The starting design is a 63-residue minibinder modelled against glycerol dehydrogenase from Enterobacteriaceae, with its second strand paired along a strand of the target. Every structure and outcome here is computed, and none has been measured in a laboratory.

Starting design: SDYVLDVDPFTLQGQRWAVLWFIPEEIAGKDYEQSDPLIDGYVATLRRKDGKLRAVIEKVDDN

Target, possibly one domain of the enzyme: MDRIIQSPGKYIQGAGAIKRLGDYLKPLAERWLVVGDKFVLGFAEEMLRKSLADAGLAAEIAPFGGECSHNEINRLRDIAGNAKCTAVLGIGGGKTLDTAKALAHFMNVPVAIAPPSPPPMHRAARCR

Predicted starting complex, target first:
């Protein structure tokens, strides 16, 4: 089993940490296509835009259409090209992340993924 | 509230990557482990155990 071991270089913790997302992305690129599922964007889009703008990054927000398909990747590639994006951020569930990974690969640009949080542990859920 | 953990950007298969874990406040002080697939059988794993955080990228499949 091949392995890359990477000690954590930075740990940034605190309430409202999404506001500092742009600081994390800035070392990779300055013009980002953000592929996000509609649910996540419904409550996070304003904070995402502000975080990237505060870091001096351009953000093109592209809601994921729901299917990881050739047509969807081409649609997103056109959006990224028109906005001159040089990196892709995927935020959401597995299909959204897979689409962001594939798009960044085809564009040959950096990719950042923000997977879904671990579910909150609800100790009483099994004892109902 | 949520917490963000950042692994320094890395190169995998000729491509620059970052993984950004948002850890909910209700679990941030507890032990946990989360693995997220990358490409070609590589997986990013974040683990908190005994008050220590560790992030690793490793290949799970020998392809």
């Amino acid at each position: 089993m091949d392995r890359i071991i990477q000690s954590p270089g930075k740990y940034i913790q605190g309430a409202g940490a999404i506001k500092r997302l742009g600081d994390y992305l800035k070392p990779l690129a300055e013009r980002w296509l953000v592929v996000g599922d509609k649910f996540v964007l419904g409550f996070a889009e304003e904070m995402l835009r502000k975080s990237l703008a505060d870091a001096g990054l351009a953000a093109e927000i592209a809601p994921f259409g729901g299917e990881c398909s050739h047509n969807e990747i081409n649609r997103l590639r056109d959006i990224a090209g028109n906005a001159k994006c040089t990196a892709v951020l995927g935020i959401g569930g597995g299909k959204t992340l897979d689409t962001a990974k594939a798009l960044a690969h085809f564009m040959n640009v950096p990719v950042a993924i923000a997977p879904p949080s671990p579910p909150p542990m609800h100790r009483a859920a099994r004892c109902r | 509230s949520d917490y963000v953990l950042d692994v320094d950007p890395f190169t995998l298969q000729g491509q620059r990557w970052a993984v950004l874990w948002f850890i909910p406040e209700e679990i941030a002080g507890k032990d946990y482990e989360q693995s997220d697939p990358l490409i070609d059988g590589y997986v990013a794993t974040l683990r908190r155990k005994d008050g220590k955080l560790r992030a690793v990228i490793e290949k799970v499949d020998d392809n």

Binder R16, A18 and L20 make backbone hydrogen bonds to target V111 and I113, while F22 rests against target I18 and A114. The first and fifth strands meet the target's N-terminal region, and the third reaches target K101 and the target's proline-rich loop around P118. Residues belong to the binder unless identified as the target's.

Problem: Loop residue I27 touches target P118, and K59 in the fifth strand pairs with the backbone of target D2. What does I27L+K59N do?

Solution: It is predicted to bind far worse, and the starting design remains the parent, the base for the next substitutions. No reliable placement emerges, so contacts cannot explain why such modest changes cost so much.

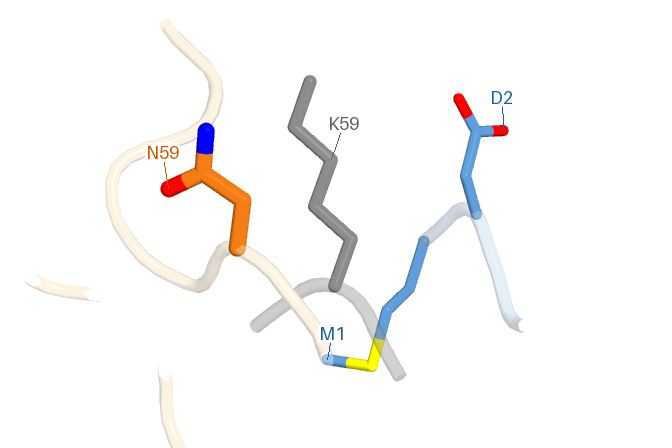
K59N overlaid on the parent's pose near target M1 and D2, with the old side chain gray, the new one orange and target residues blue. The close-ups each come from a single predicted structure, whose polar contacts are dashed; a bond that most other predictions lack is treated as absent in the text.

Problem: D6 in the first strand lies against target Y24, while loop residue G29 has no lasting contact. How does D6Y+G29D fare?

Solution: The calculation strongly favors it, and it becomes the parent. Y6 only grazes target Y11, and D29 finds no partner. Elsewhere, V7 now meets target Y24, L20 meets target I113, and R16 hydrogen-bonds to the backbone of target P27, while Y3 and V4 lose contacts. The gain may come from the first strand settling differently, though neither substitution can be credited alone.

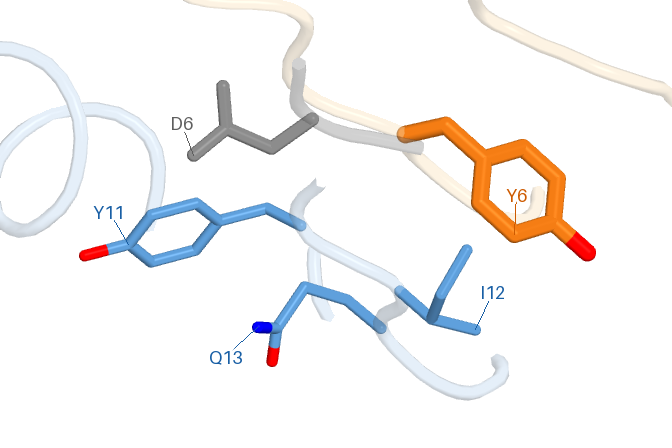
D6Y near target Y11, I12 and Q13, with the old binder overlaid on the new pose.

Problem: L5 brushes target A17 and L21, and A18 pairs with target V111 and I113. Do the larger side chains of L5Y+A18M help?

Solution: The design is expected to reduce affinity and is dropped. Y5 hydrogen-bonds to target Q13, and M18 reaches target Y24, L28 and A112. However, the contacts just gained by V7, R16 and L20 disappear, suggesting that the added bulk displaces a better arrangement.

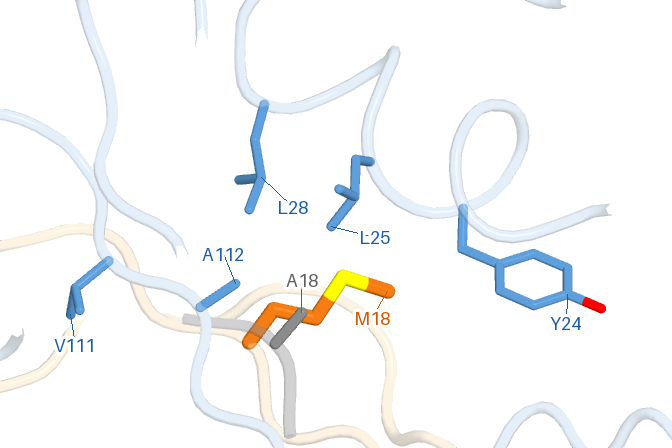
A18M among target Y24, L28 and A112.

Problem: In the second strand, L20 nestles against target L21, I113 and A114, while K59 now only skims target D2. What follows from L20W+K59Q?

Solution: Predicted binding is much worse, so the parent stays. W20 keeps its backbone pairing but trades packing against target I113 for target I18, and Q59 pairs with target R3. D36 loses its salt bridge to target K101, and R16 its bond to target P27. The indole may be too large to fit without disturbing its neighbors.

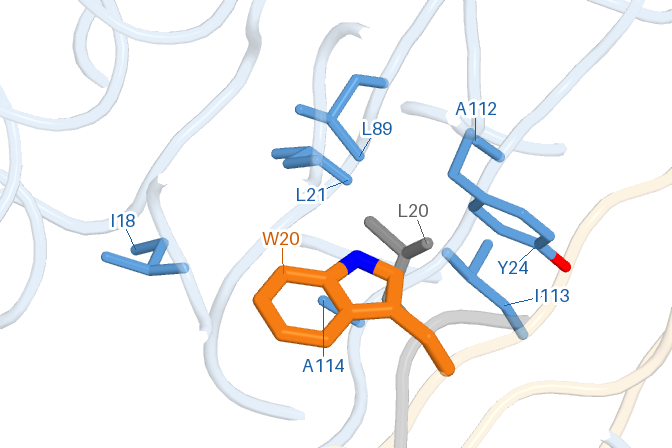
L20W among target I18, L21, I113 and A114.

Problem: I23 leans on target P118, K59 skims target D2, and loop residue D61 has no steady partner. What about I23F+K59M+D61N?

Solution: This design is disfavored by the calculation and set aside. F23 still meets target P118, M59 grazes target I4, and N61 stays free. With little gained, the loss of the D36 salt bridge and some V7 and L20 packing may decide the matter.

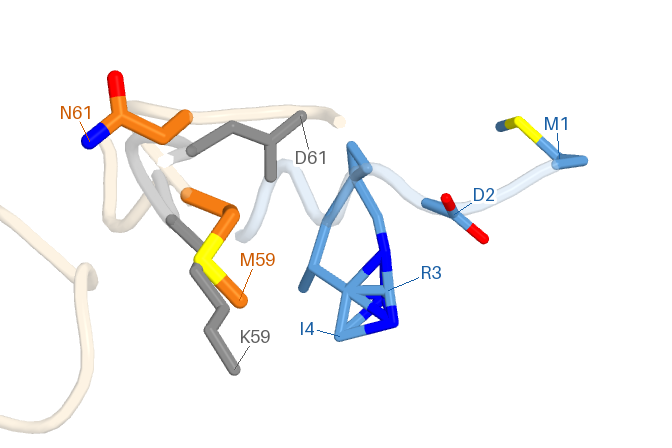
K59M+D61N beside target D2, R3 and I4.

Problem: Q15 hydrogen-bonds to the backbone of target A104 and V109, P24 touches target S117 and P118, and the backbone of P37 bonds to target K101. How does Q15W+P24S+P37Q compare?

Solution: It is predicted to impair binding severely and is discarded. The binder cannot be placed with confidence. Tryptophan cannot reproduce the hydrogen bonding of a glutamine amide, and removing prolines may loosen the fold, but both explanations are conjecture.

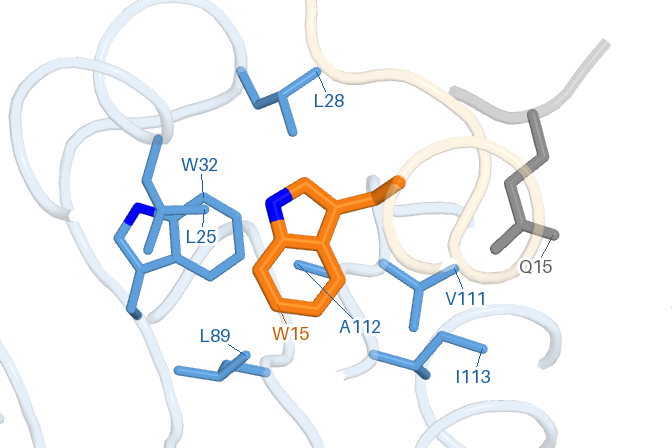
Q15W overlaid on the parent's pose, with target L28, W32 and V111.

Problem: F22 sits against target I18 and A114, its backbone bonded to target S117. V4 lightly touches target Q13, and I39 target H105. What does V4Q+F22W+I39D bring?

Solution: A large drop in affinity is expected, and the parent is kept. W22 retains target I18 but leaves target A114 and S117 for target P119 and P120. Q4 meets target A17, and D39 has no stable contact. The larger ring may not fit where phenylalanine did, and V7, R16 and L20 lose contacts too.

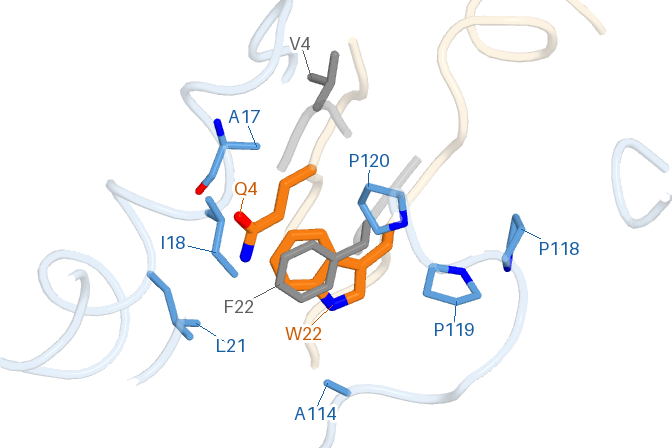
F22W+V4Q with target A17, I18, P119 and P120.

Problem: P9 in the first strand grazes target G9. Q34 in the third bonds to the backbone of target P116 and touches target P118, while D61 is free. What happens with P9Y+Q34L+D61F?

Solution: The design is predicted to bind better and becomes the parent. Y9 lies against target L28 and hydrogen-bonds to the backbone of target Y24. L34 gives up the hydrogen bond but keeps target P118, and F61 makes no lasting contact. Tyrosine, offering this helix both a ring and a hydroxyl, is a plausible contributor, although its effect is not isolated.

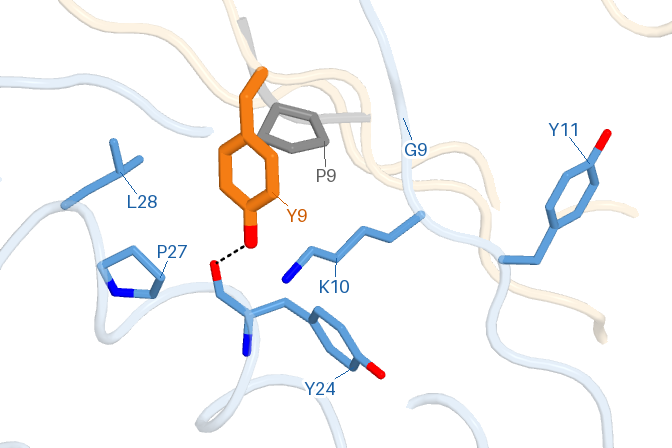
P9Y beside target Y24, P27 and L28.

Problem: Y6 now rests on target Y11, and V19 in the second strand on target I113 and P115. Where does Y6V+V19P lead?

Solution: The calculation disfavors it, leaving the parent unchanged. V6 still meets target Y11, but P19 hardly reaches target I113. W21 loses target P115, and the D36 salt bridge breaks. Proline lacks an amide hydrogen and restricts the backbone, so it probably distorts this central strand.

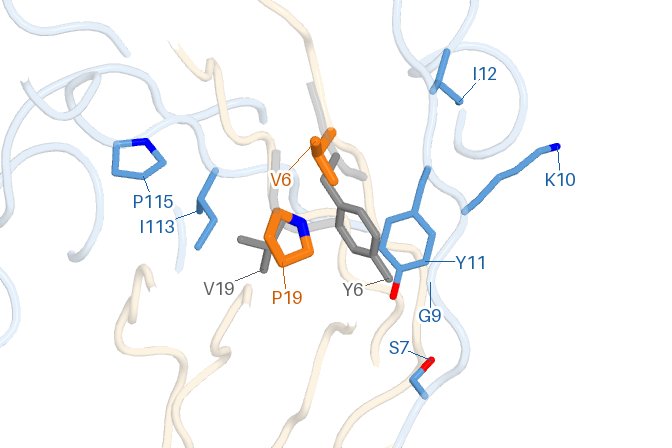
Y6V+V19P with target Y11, I113 and P115.

Problem: Y3 loosely contacts target G14, A17, S117, P118 and P120, and A55 in the fifth strand pairs with the backbone of target S7. What is the effect of Y3N+A55E?

Solution: It is predicted to bind far worse and is not kept. The binder shifts, E55 loses the pairing, and N3 no longer reaches the prolines. P24 and L34 also leave target P118. Either substitution could have unseated the binder, one by removing a ring and the other by adding bulk and charge.

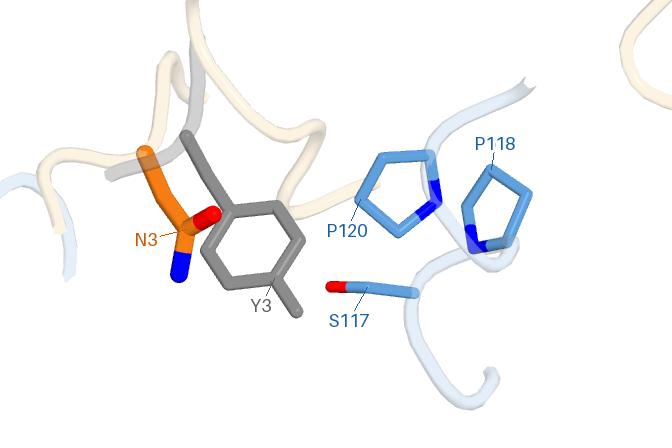
Y3N near target S117, P118 and P120.

Problem: Y6 touches target Y11, Y9 engages target Y24 and L28, and W21 covers target P115. Can the smaller residues of Y6L+Y9H+W21F do the same work?

Solution: They are expected to reduce affinity sharply, so the parent stands. L6 and H9 preserve their predecessors' contacts, but F21 only skims target P115, and F22 loses target A17. Less aromatic surface may matter, though these small changes do not fully explain so large a loss.

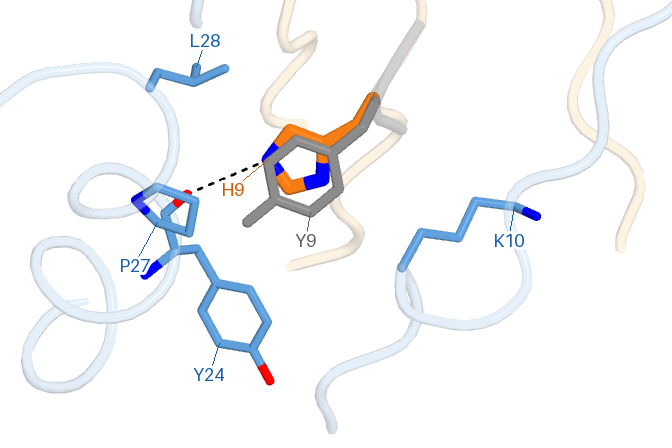
Y9H beside target Y24, P27 and L28.

Problem: L5 brushes target Y11, I12 and A17, D8 hydrogen-bonds to target S7, and L34 leans on target P118. How does L5F+D8P+L34G turn out?

Solution: This combination is predicted to impair binding and is dropped. In a shifted pose, F5 reaches target Y24, binder P8 meets target P8 without the old hydrogen bond, and G34 scarcely contacts target P118. Proline and glycine both tend to destabilize strands, which may outweigh the new packing.

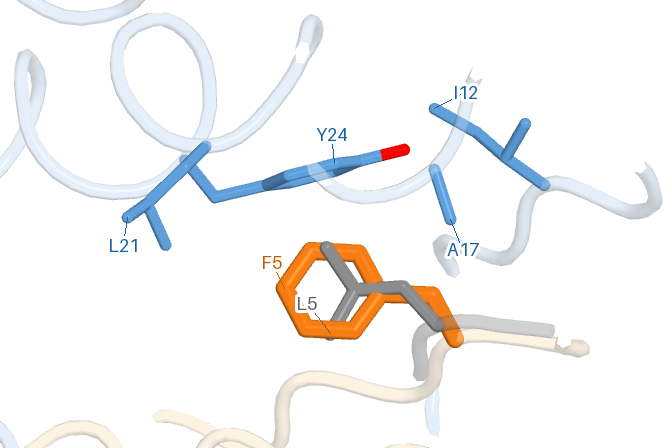
L5F among target I12, A17, L21 and Y24.

Problem: W17 in the second strand spans target K101 and V111, while V56 lightly touches target I4, I5 and Q6. What comes of W17L+V56Y?

Solution: Binding is predicted to be worse, and the parent remains. Y56 settles against target I5, but L17 reaches only target V111, and Q15 loses its bond to target A104. Leucine seems too small to cover the lysine's hydrocarbon chain as the broad indole can.

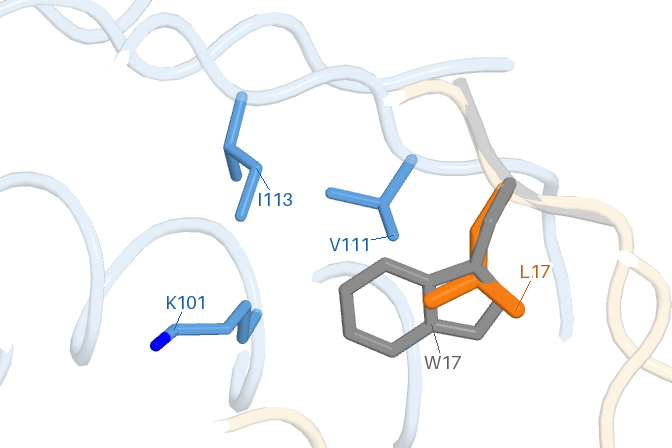
W17L with target K101, V111 and I113.

Problem: R16 bonds to target P27 and V111 and lies along target L28 and P110. L20 contacts target L21, I113 and A114, and F22 target A17, I18 and A114. What does R16W+L20M+F22S do?

Solution: The calculation strongly disfavors it, and it is discarded. There is no dependable pose to inspect. Serine presumably leaves the hydrophobic site of F22 unfilled, but the other substitutions may share the blame.

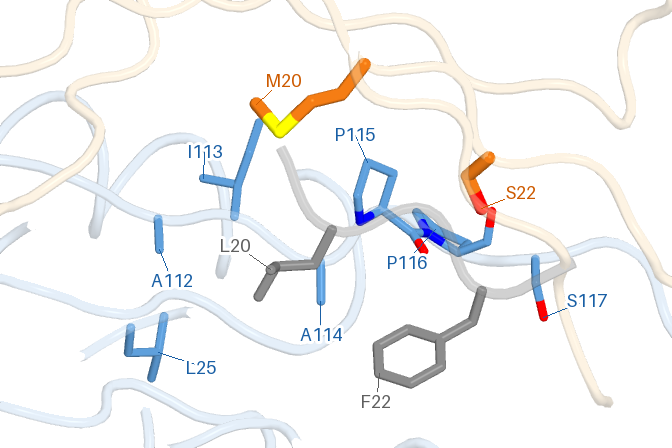
L20M+F22S overlaid on the parent's pose near target I113, A114 and P115.

Problem: R16 bonds to the backbone of target P27, A18 fits against target A112, and P37 bonds to target K101. How does R16T+A18L+P37D fare?

Solution: Much lower affinity is expected, so the parent is retained. All three positions keep the hydrogen bonds made by their own backbones, and L18 adds target L28. Yet the binder shifts, T16 lacks the bond to target P27, and Y9 loses its bond to target Y24. As with methionine, extra bulk at position 18 may crowd the target helix.

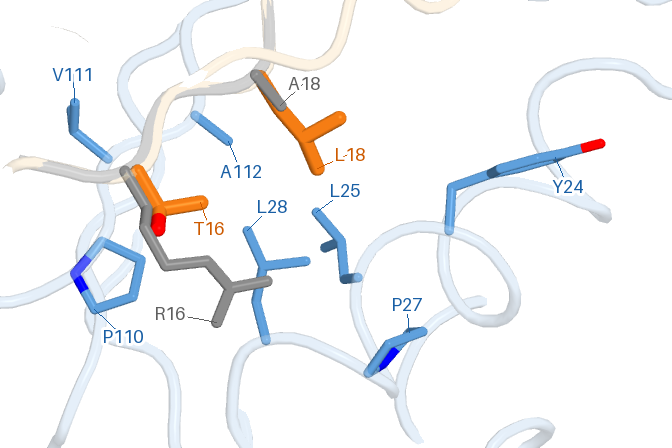
A18L+R16T with target Y24, P27, L28 and A112.

Problem: Y6 rests on target Y11, L53 has no steady partner, and A55 pairs with target S7. What changes with Y6F+L53F+A55R?

Solution: Predicted binding is about the same, and the parent stays. F6 grazes target Y11, F53 is free, and R55 exchanges the pairing for light contacts with target Q6, P8, G9 and K10. Neither that pairing nor the Y6 hydroxyl appears essential, unless opposing effects cancel.

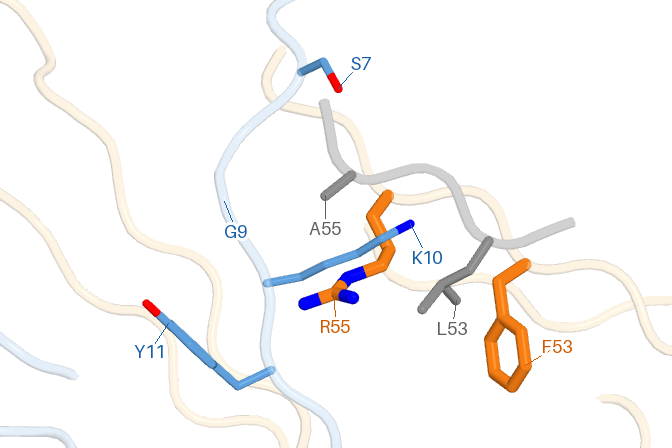
A55R+L53F near target S7, G9, K10 and Y11.

Problem: L20 and F22 cover a patch including target I18, L21 and A114, while E58 touches target I4. What should we expect from L20K+F22K+E58F?

Solution: The design is predicted to bind far worse and is set aside. No trustworthy placement is found. A likely cause is the cost of burying charged lysines against a nonpolar surface, although E58F is not tested separately.

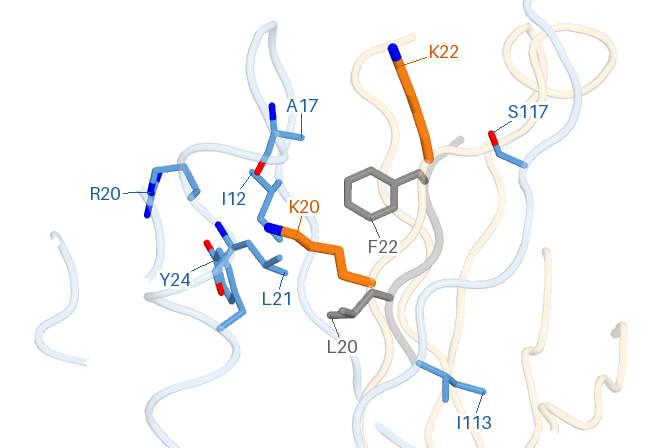
L20K+F22K overlaid on the parent's pose near target A17, L21 and I113.

Problem: Q15 bonds to target A104 and V109, W17 spans target K101 and V111, and W21 covers target P115. How does Q15N+W17Y+W21L compare?

Solution: It is heavily disfavored by the calculation and goes no further. N15 merely brushes target N108, Y17 keeps only target V111, and L21 still meets target P115. V19, L20 and F22 each lose a contact as well. These side chains keep their general chemistry but probably lack the necessary reach.

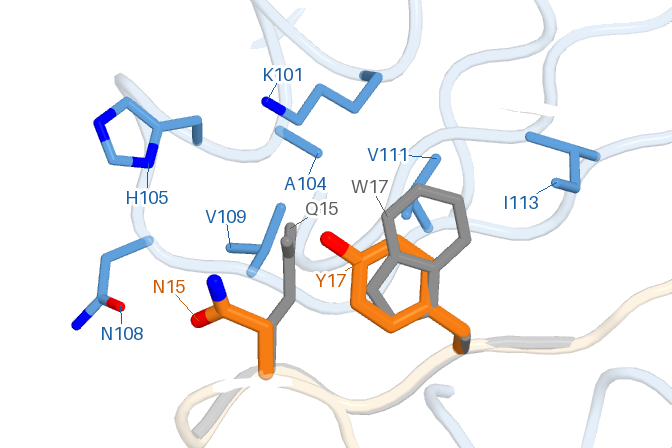
W17Y+Q15N with target K101, A104, N108 and V111.

Problem: At the end of the fifth strand, E58 touches target I4, and K59 skims target M1, D2 and R3. Does E58D+K59R matter?

Solution: Predicted affinity is essentially unchanged, and the parent is kept. D58 grazes target R3, and R59 grazes target D2. Both charges are preserved at a loosely held edge, which may explain the tolerance.

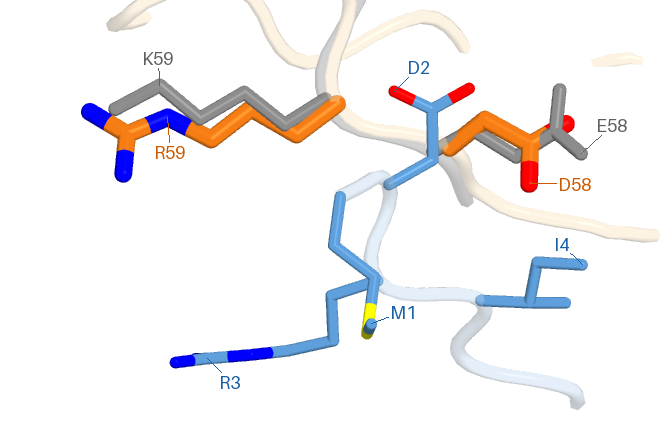
E58D+K59R beside target D2, R3 and I4.

The best design carries D6Y+G29D and P9Y+Q34L+D61F. It has a confidently modelled interface and is predicted to bind far better than the starting design.

Final sequence: SDYVLYVDYFTLQGQRWAVLWFIPEEIADKDYELSDPLIDGYVATLRRKDGKLRAVIEKVFDN

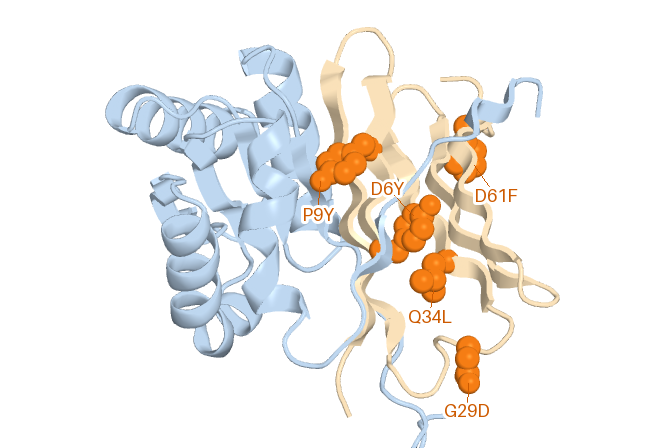
The final complex, with the target pale blue, the binder pale orange and side chains that differ from the start as orange spheres.

The predictions favor a binder whose second strand pairs with target V111 and I113 and carries closely fitted side chains. Because substitutions came in groups, each preference is an inference. Q15 and R16 supply long polar groups that reach the target backbone, and W17 and W21 supply broad rings for target K101 and P115. Position 18 seems best kept small and position 19 a strand-forming hydrophobic residue, while leucine at 20 and phenylalanine at 22 suit the patch around target I18, L21 and A114.

Around that strand, the calculation favors an aromatic residue at 6 near target Y11, tyrosine at 9 against target Y24 and L28, packing from 24 and 34 against target P118, and an acid at 36 for target K101. Positions 58 and 59 tolerate substitutions that keep their charges. The predictions argue against new proline or glycine in the contacting strands, extra bulk at 18, 20 or 22, charged or small polar residues on the hydrophobic patch, and shorter side chains at 15, 16, 17 and 21.